Substitutions in a nanobody against the molybdopterin synthase sulfur carrier subunit

The target is the molybdopterin synthase sulfur carrier subunit from Gammaproteobacteria.

Target sequence: MKILFFAQLKEQLGIDSVDVHISEQTTAKQLLQHLVKENPQWQAFLERDDLMCAVDQVMLSPQDIQNQPIANTQEVAFFPPVTGG

Starting nanobody, numbered sequentially along the chain: QVQLQESGGGTVQPGGSLKLSCSAAPELFSDLESHGWFRQAPGQEREFVAGIQASGGRTYYADSVKGRFTISRDNAMNAVYLQMNSVKAEDTAVYYCAALPVPLRGYKDEYFQYWGQGTQVTVSS

Backbone model:
């Protein structure tokens, strides 16, 4: 599974991407929890309820972020929300 | 302040050409991975027109404009363009540029985080 970080999130983490293999079924929310567990220094930036997510360049709804399973063959992008204009 | 700025709108004859621009501050533009043009005619819903990804330059077009409009990106000018050729009366609308910091394959207006104020294009017979 290739995980990409964009916008301010990329700068905060200091990295553009990571490769992760998860043997169990995972959602985007569970994937974020896994990343924090493996990288405790990222907690302040990844442990939040408002990150946006796209899988294989298709946006996920907030419901899909919590419930849709992600395969290890997929590309997962995270980026921060913008304050509404 | 508006973070995207459209320019180049105006009146054009049927069959004519017009070039729209969408610019941003350099720091914002460097983070933007998807740009799109949407348009809205009076009494209609906003519809997708064209989109471009920053990496690889992949482009997307609505069927109604395919072959007539071209979207492009110029990193040196921190801008995205919509070249409108062979314009028709049905192209009359307010054109909005929009952008997002992630590459996308599907373009819906609810996905986009940054918007311009819009620029009017009028095709007069």
């Amino acid at each position: 599974m290739k995980i990409l970080f964009f916008a301010q999130l990329k700068e905060q983490l200091g990295i553009d991407s990571v490769d992760v293999h998860i043997s169990e079924q995972t959602t985007a929310k569970q994937l974020l929890q896994h990343l924090v567990k493996e990288n405790p220094q990222w907690q302040a930036f990844l442990e939040r309820d408002d990150l946006m997510c796209a899988v294989d360049q298709v946006m996920l709804s907030p419901q899909d972020i919590q419930n849709q399973p992600i395969a290890n063959t997929q590309e997962v992008a995270f980026f921060p929300p913008v304050t509404g204009g | 302040q508006v973070q995207l700025q459209e320019s180049g709108g105006g009146t054009v004859q049927p069959g004519g050409s017009l070039k729209l621009s969408c610019s941003a501050a350099p720091e914002l533009f460097s983070d933007l991975e998807s740009h799109g043009w949407f348009r809205q005619a009076p009494g209609q819903e906003r519809e997708f027109v064209a989109g471009i990804q920053a990496s690889g330059g992949r482009t997307y077009y609505a069927d109604s404009v395919k072959g007539r409009f071209t979207i492009s990106r110029d990193n040196a000018m921190n801008a995205v363009y919509l070249q409108m050729n062979s314009v028709k009366a049905e192209d009359t609308a307010v054109y909005y540029c929009a952008a997002l910091p992630v590459p996308l394959r599907g373009y819906k207006d609810e996905y986009f985080q940054y918007w311009g104020q819009g620029t009017q294009v009028t095709v007069s017979s």

Nothing here is measured in a lab: every structure and every outcome is a computed prediction.

Step 1. Summary for D109P with Y111W, both in the binder's CDR3: a predicted neutral change. Y111 packs against target M59, and the larger tryptophan keeps that contact while also reaching target V58. Position 109 has no steady contact as either aspartate or proline. The starting design remains the parent for the next substitution.

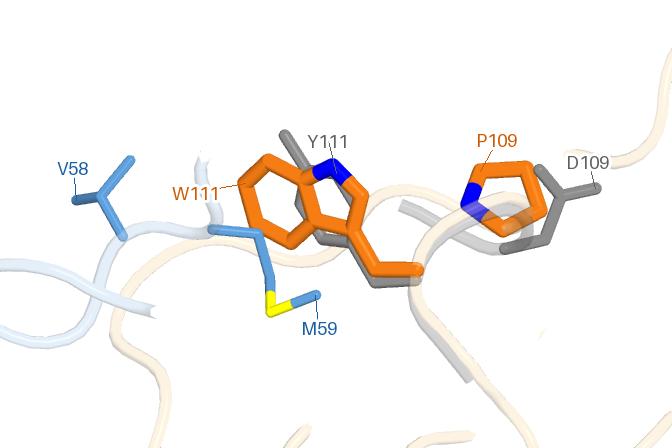
Y111W and D109P with target V58 and M59, showing old side chains in gray, new ones in orange and target residues in blue. These views use one predicted model apiece and draw its polar contacts as dashes; the text goes by what most predictions agree on, which may be fewer bonds.

Step 2. Q113M, in CDR3, is modelled as probably a worse binder. Glutamine packs against target F79 and V82 and hydrogen-bonds to the backbone of target P80. Methionine lies against target A7 and F79 but has no amide to make that bond. Binder L100 and P101 also lose target F79, and binder E33 loses target F6, suggesting that Q113 helps seat the wider interface. The parent keeps Q113.

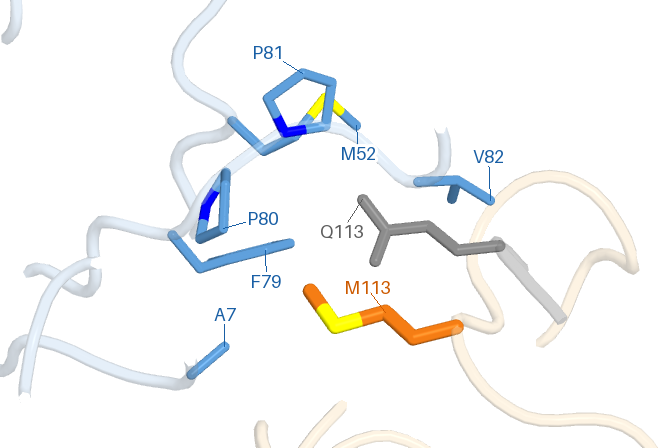
Q113M with target A7, F79, P80 and V82.

Step 3. If the binder is given D31S and Q113L, it is predicted to bind much worse. Serine removes a CDR1 negative charge near the like-charged target E11, while leucine removes the amide that bonds to target P80. The complex can no longer be modelled with confidence. Step 2 makes Q113L a suspect, but the two effects cannot be separated, and both substitutions are dropped.

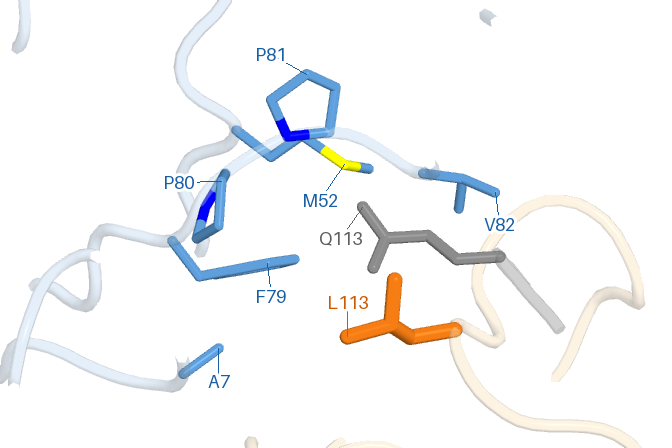
Q113L with target A7, F79, P80 and V82.

Step 4. Summary for V102L, in CDR3: a large predicted setback. Valine packs against two target aromatic rings, F6 and F79. Leucine is also hydrophobic, yet it yields no reliable binding pose. Its extra length and different branching may fit poorly against those rings, so V102 stays.

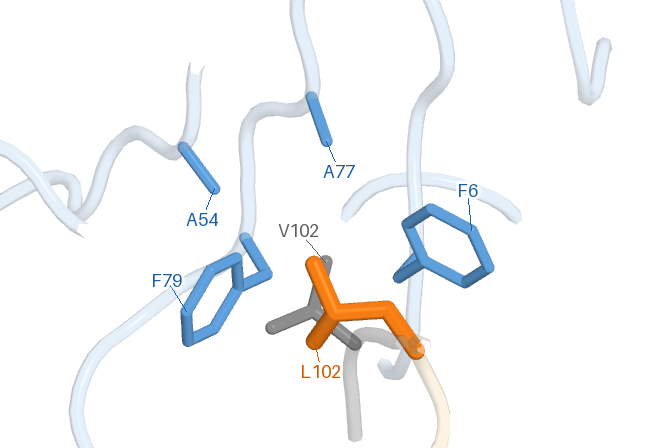
V102L with target F6, A54, A77 and F79.

Step 5. Y111W alone is modelled as probably a neutral change. As in step 1, tryptophan covers target V58 as well as M59, where tyrosine meets only M59. A broader contact does not automatically make a better design, and the parent is unchanged.

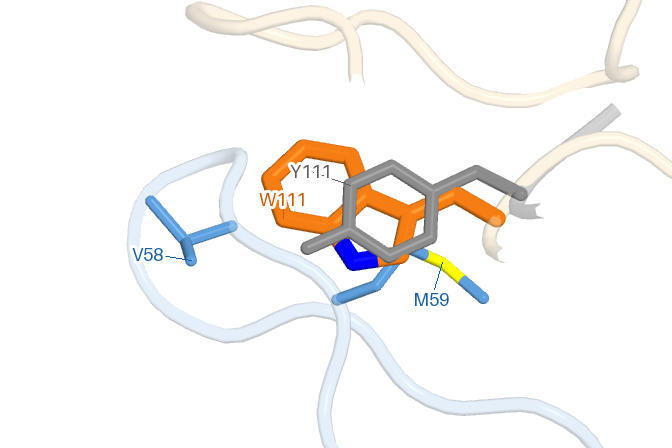
Y111W with target V58 and M59.

Step 6. If the binder is given Y111L, it is expected to bind worse. Leucine still touches target M59, and binder L100 now does too, so lost contacts do not explain the result. Methionine often packs well against aromatic rings, which could be why tyrosine and tryptophan both outperform leucine here. The substitution is discarded.

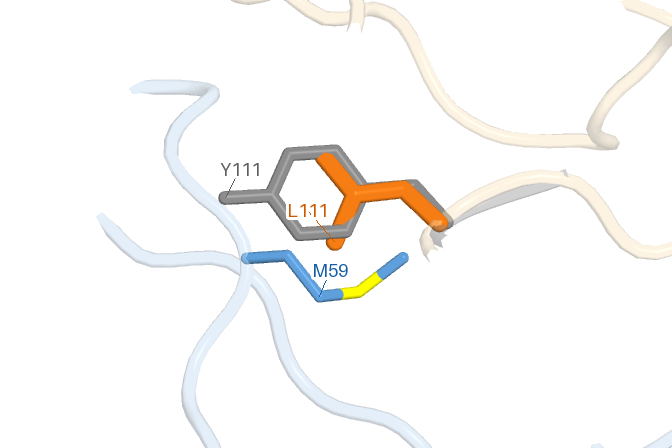
Y111L with target M59.

Step 7. Summary for P101Y with P103N: a large predicted setback. In the parent's CDR3, P101 rests on target A7 and F79, and P103 on target F6. With both replaced, the binder has no dependable placement. Prolines restrict the backbone, so these two may hold the loop in shape around V102. Neither substitution can be singled out, and neither is kept.

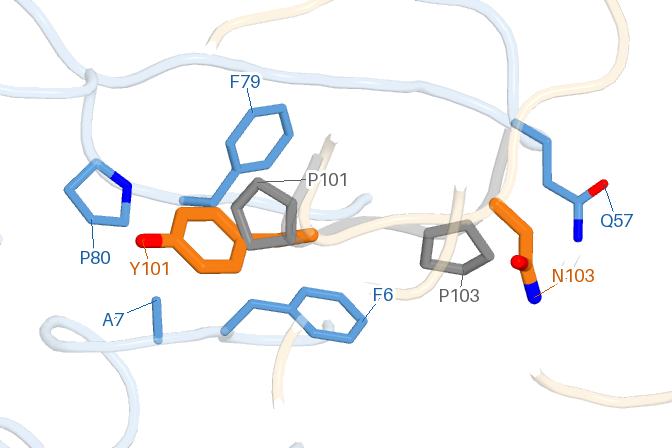
P101Y and P103N with target F6, A7 and F79.

Step 8. Y107F with Y111W is modelled as probably a better binder. W111 again spans target V58 and M59, and binder Q113 gains a contact with target P81. CDR3 position 107 has no steady target contact with or without its hydroxyl. Since Y111W alone is neutral, Y107F appears to matter, by itself or in combination, perhaps through loop shape. This double variant becomes the parent.

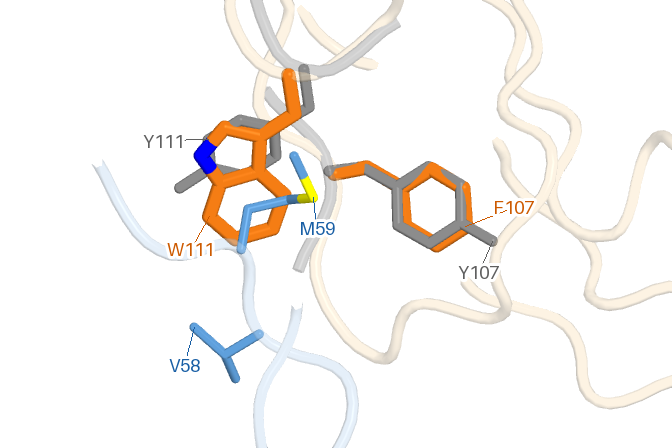
Y111W and Y107F with target V58 and M59.

Step 9. If the binder is given D31N, it is predicted to bind no differently. In this parent, D31 only grazes target A7, and asparagine brushes target A7 and E11. Removing the negative charge brings no clear benefit, so any repulsion from target E11 seems unimportant. D31 stays.

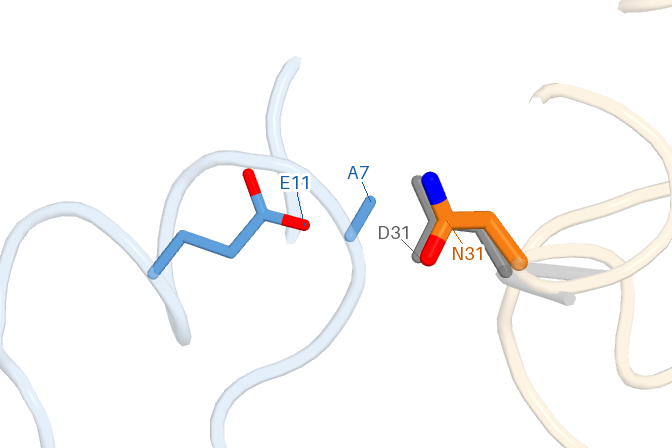
D31N with target A7 and E11.

Step 10. Summary for V102Y: a large predicted setback. Tyrosine keeps valine's partners, target F6 and F79, and adds target L4, A54, Q57, E75 and A77, with hydrogen bonds to E75 and the Q57 backbone. However, binder Q53 loses its hydrogen bond to target Q57, binder E33 leaves target F6, and binder P101 trades target A7 for F6. The bulky ring seems to make its contacts by displacing its neighbours. As with leucine, a larger side chain fares badly, and valine is retained.

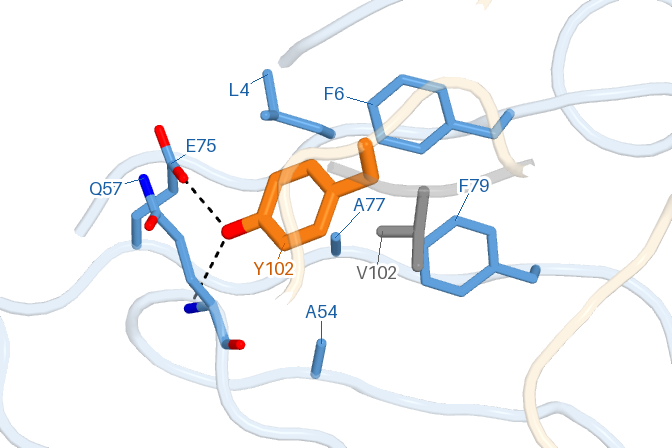
V102Y with target L4, F6, A54, Q57, E75, A77 and F79.

Step 11. Q53N, in CDR2, is modelled as probably a worse binder. Glutamine hydrogen-bonds to target Q57, whereas asparagine, one carbon shorter, makes no steady contact. Binder R105 also loses its hydrogen bond to the backbone of target D56, and new packing by binder L100 and P103 does not compensate. The amide apparently needs its full reach, so Q53 stays.

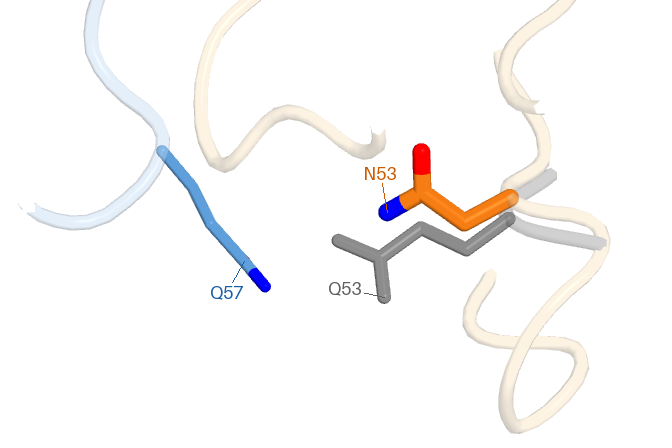
Q53N with target Q57.

Step 12. If the binder is given P101Y alone, it is expected to bind worse. Tyrosine retains target A7 and F79 and adds target P80. Binder P103 gains target Q57, while binder Q113 loses target P81. Proline's compact, rigid ring may be worth more than the added surface, and the parent keeps it.

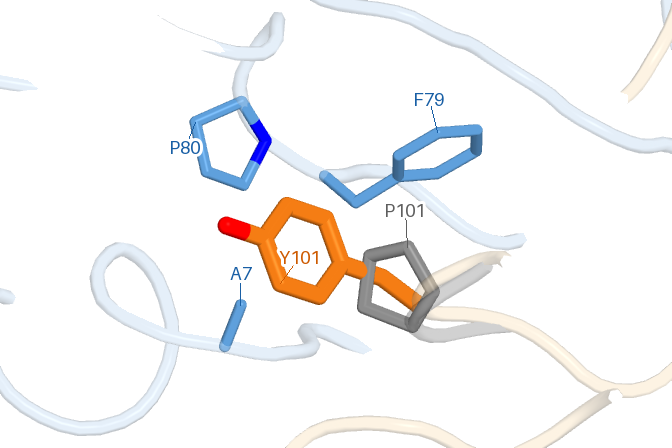
P101Y with target A7, F79 and P80.

Step 13. Summary for Y114P, in CDR3: a large predicted setback. Tyrosine packs against target V82, which proline hardly reaches. Binder Q113 loses target P81 and V82, and binder L100 shifts from target F79 to M59, though binder P101 picks up V82. Proline removes both an aromatic ring and a backbone NH, plausibly distorting this end of the loop. It is not carried forward.

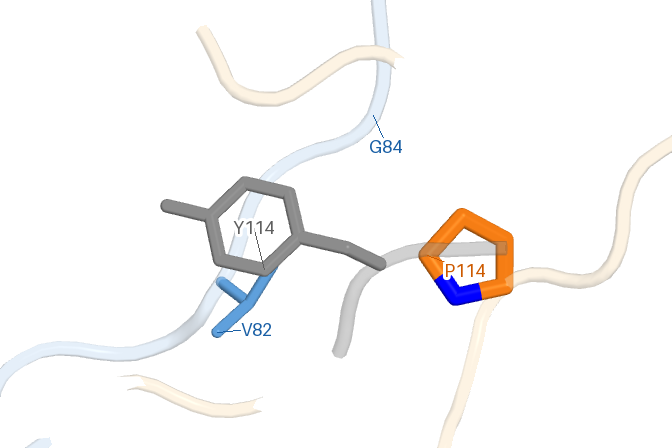
Y114P with target V82 and G84, with the old binder laid onto the new pose.

Step 14. G106H, in CDR3, is modelled as probably a better binder. Glycine and histidine each make only glancing contact with target Q57, so direct contacts do not explain the gain. Binder L100 picks up target M59, but that also happens in several setbacks. Replacing a flexible glycine may steady the loop. G106H joins the parent.

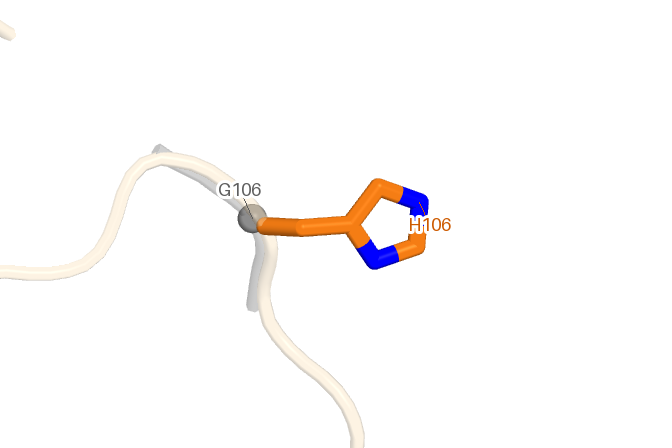
G106H, with no target residue close enough to be drawn.

Step 15. If the binder is given D109P alone, it is predicted to bind no differently. As in step 1, neither residue has a steady target contact, and the loop seems to tolerate proline here. The parent keeps D109.

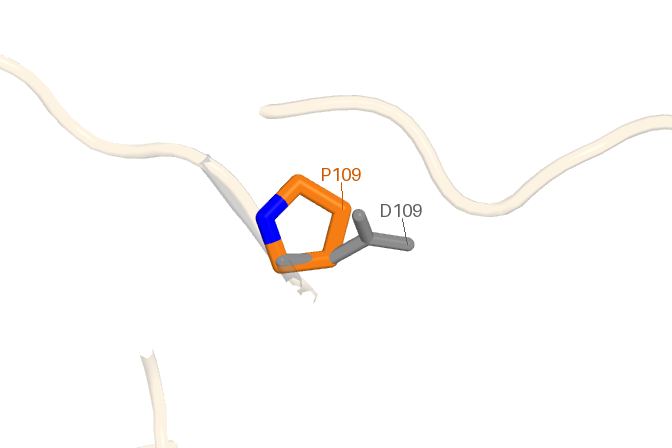
D109P, with no target residue close enough to be drawn.

Step 16. Summary for L100I, in CDR3: a predicted improvement. Both isomers pack against target M59 and F79. The difference appears at binder Q113, which recovers its packing on target F79 and its hydrogen bond to the target P80 backbone, both present at the start but missing in the parent. Isoleucine branches closer to the backbone and may position the loop better for these contacts. This variant becomes the parent.

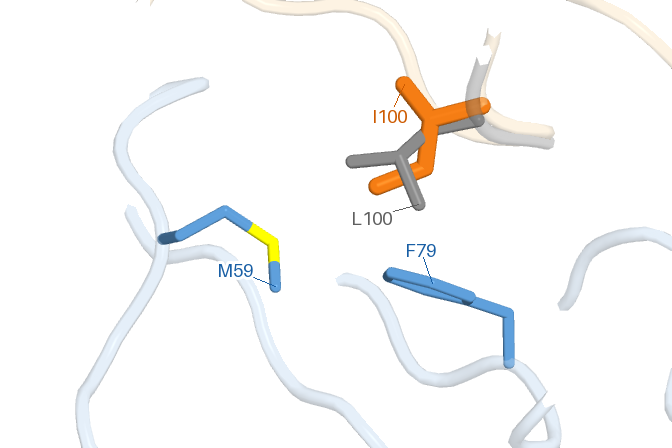
L100I with target M59 and F79.

Step 17. L104Y with W111Y, both in CDR3, is modelled as probably a much worse binder. Both positions touch target M59 before and after, but binder I100 loses that residue, and binder D31 moves away from target E11. The tyrosine at 104 may crowd the group around M59, or tryptophan at 111 may matter more in this parent. The pair cannot be disentangled, and both are dropped.

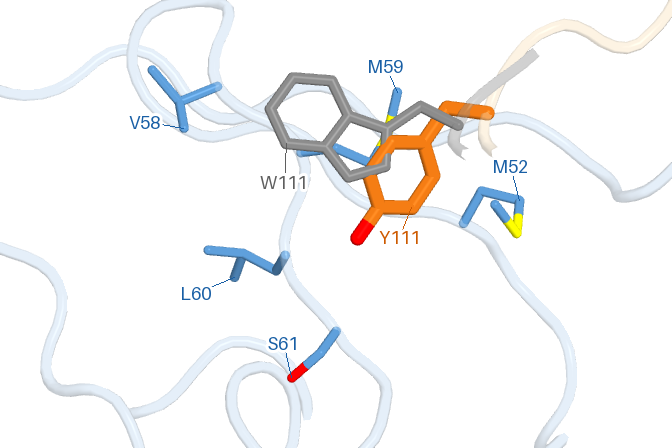
W111Y with target M52, V58, M59 and L60.

Step 18. If the binder is given P101N and Y114F, it is predicted to bind much worse. Position 101 still meets target A7 and F79, and position 114 still meets target V82. Binder Q113, however, loses target F79 and its hydrogen bond to target P80. A looser loop without proline would fit step 12, but the missing tyrosine hydroxyl could also contribute. The parent is unchanged.

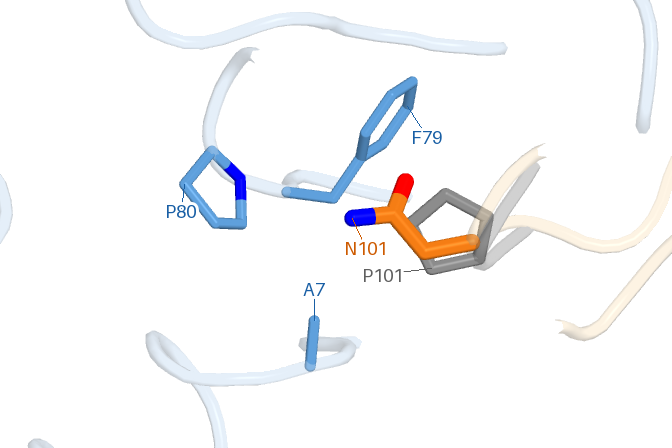
P101N with target A7, F79 and P80.

The best design is the parent from step 16, carrying L100I, G106H, Y107F and Y111W. It is predicted to be far better than the start, and its interface is modelled with confidence.

Final sequence: QVQLQESGGGTVQPGGSLKLSCSAAPELFSDLESHGWFRQAPGQEREFVAGIQASGGRTYYADSVKGRFTISRDNAMNAVYLQMNSVKAEDTAVYYCAAIPVPLRHFKDEWFQYWGQGTQVTVSS

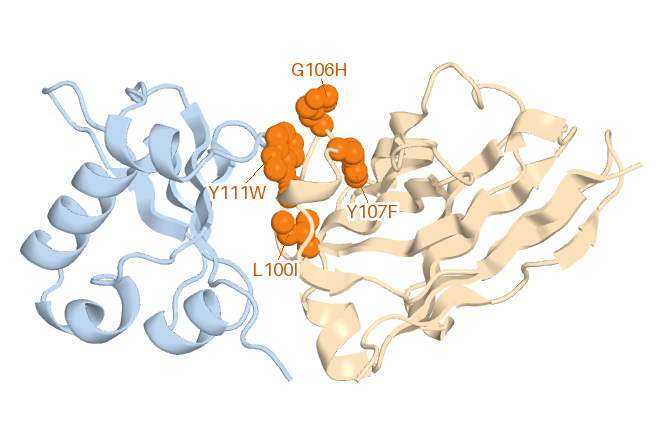
The whole final complex, with the target in pale blue, the binder in pale orange and side chains that differ from the start as orange spheres.

Against this target, the predictions favor a compact, hydrophobic stretch of CDR3, I100-P101-V102-P103, lying over the target's strand residue F79 and loop residues F6 and A7. Target M59 is best served by binder I100 and L104 together with an aromatic ring at 111, while binder Y114 covers target V82.

The favored polar contacts come from two full-length binder glutamines, Q53 bonding to target Q57 and Q113 to the target P80 backbone. Binder R105 adds bonds to the backbones of target D56 and Q57. Binder H106 and F107 make little or no direct contact and may help through loop shape.

The predictions argue against enlarging V102, replacing P101, shortening Q53, making Q113 hydrophobic, or putting leucine at 111 or proline at 114. On this surface they favor preserving a close fit over adding contacts with bigger side chains.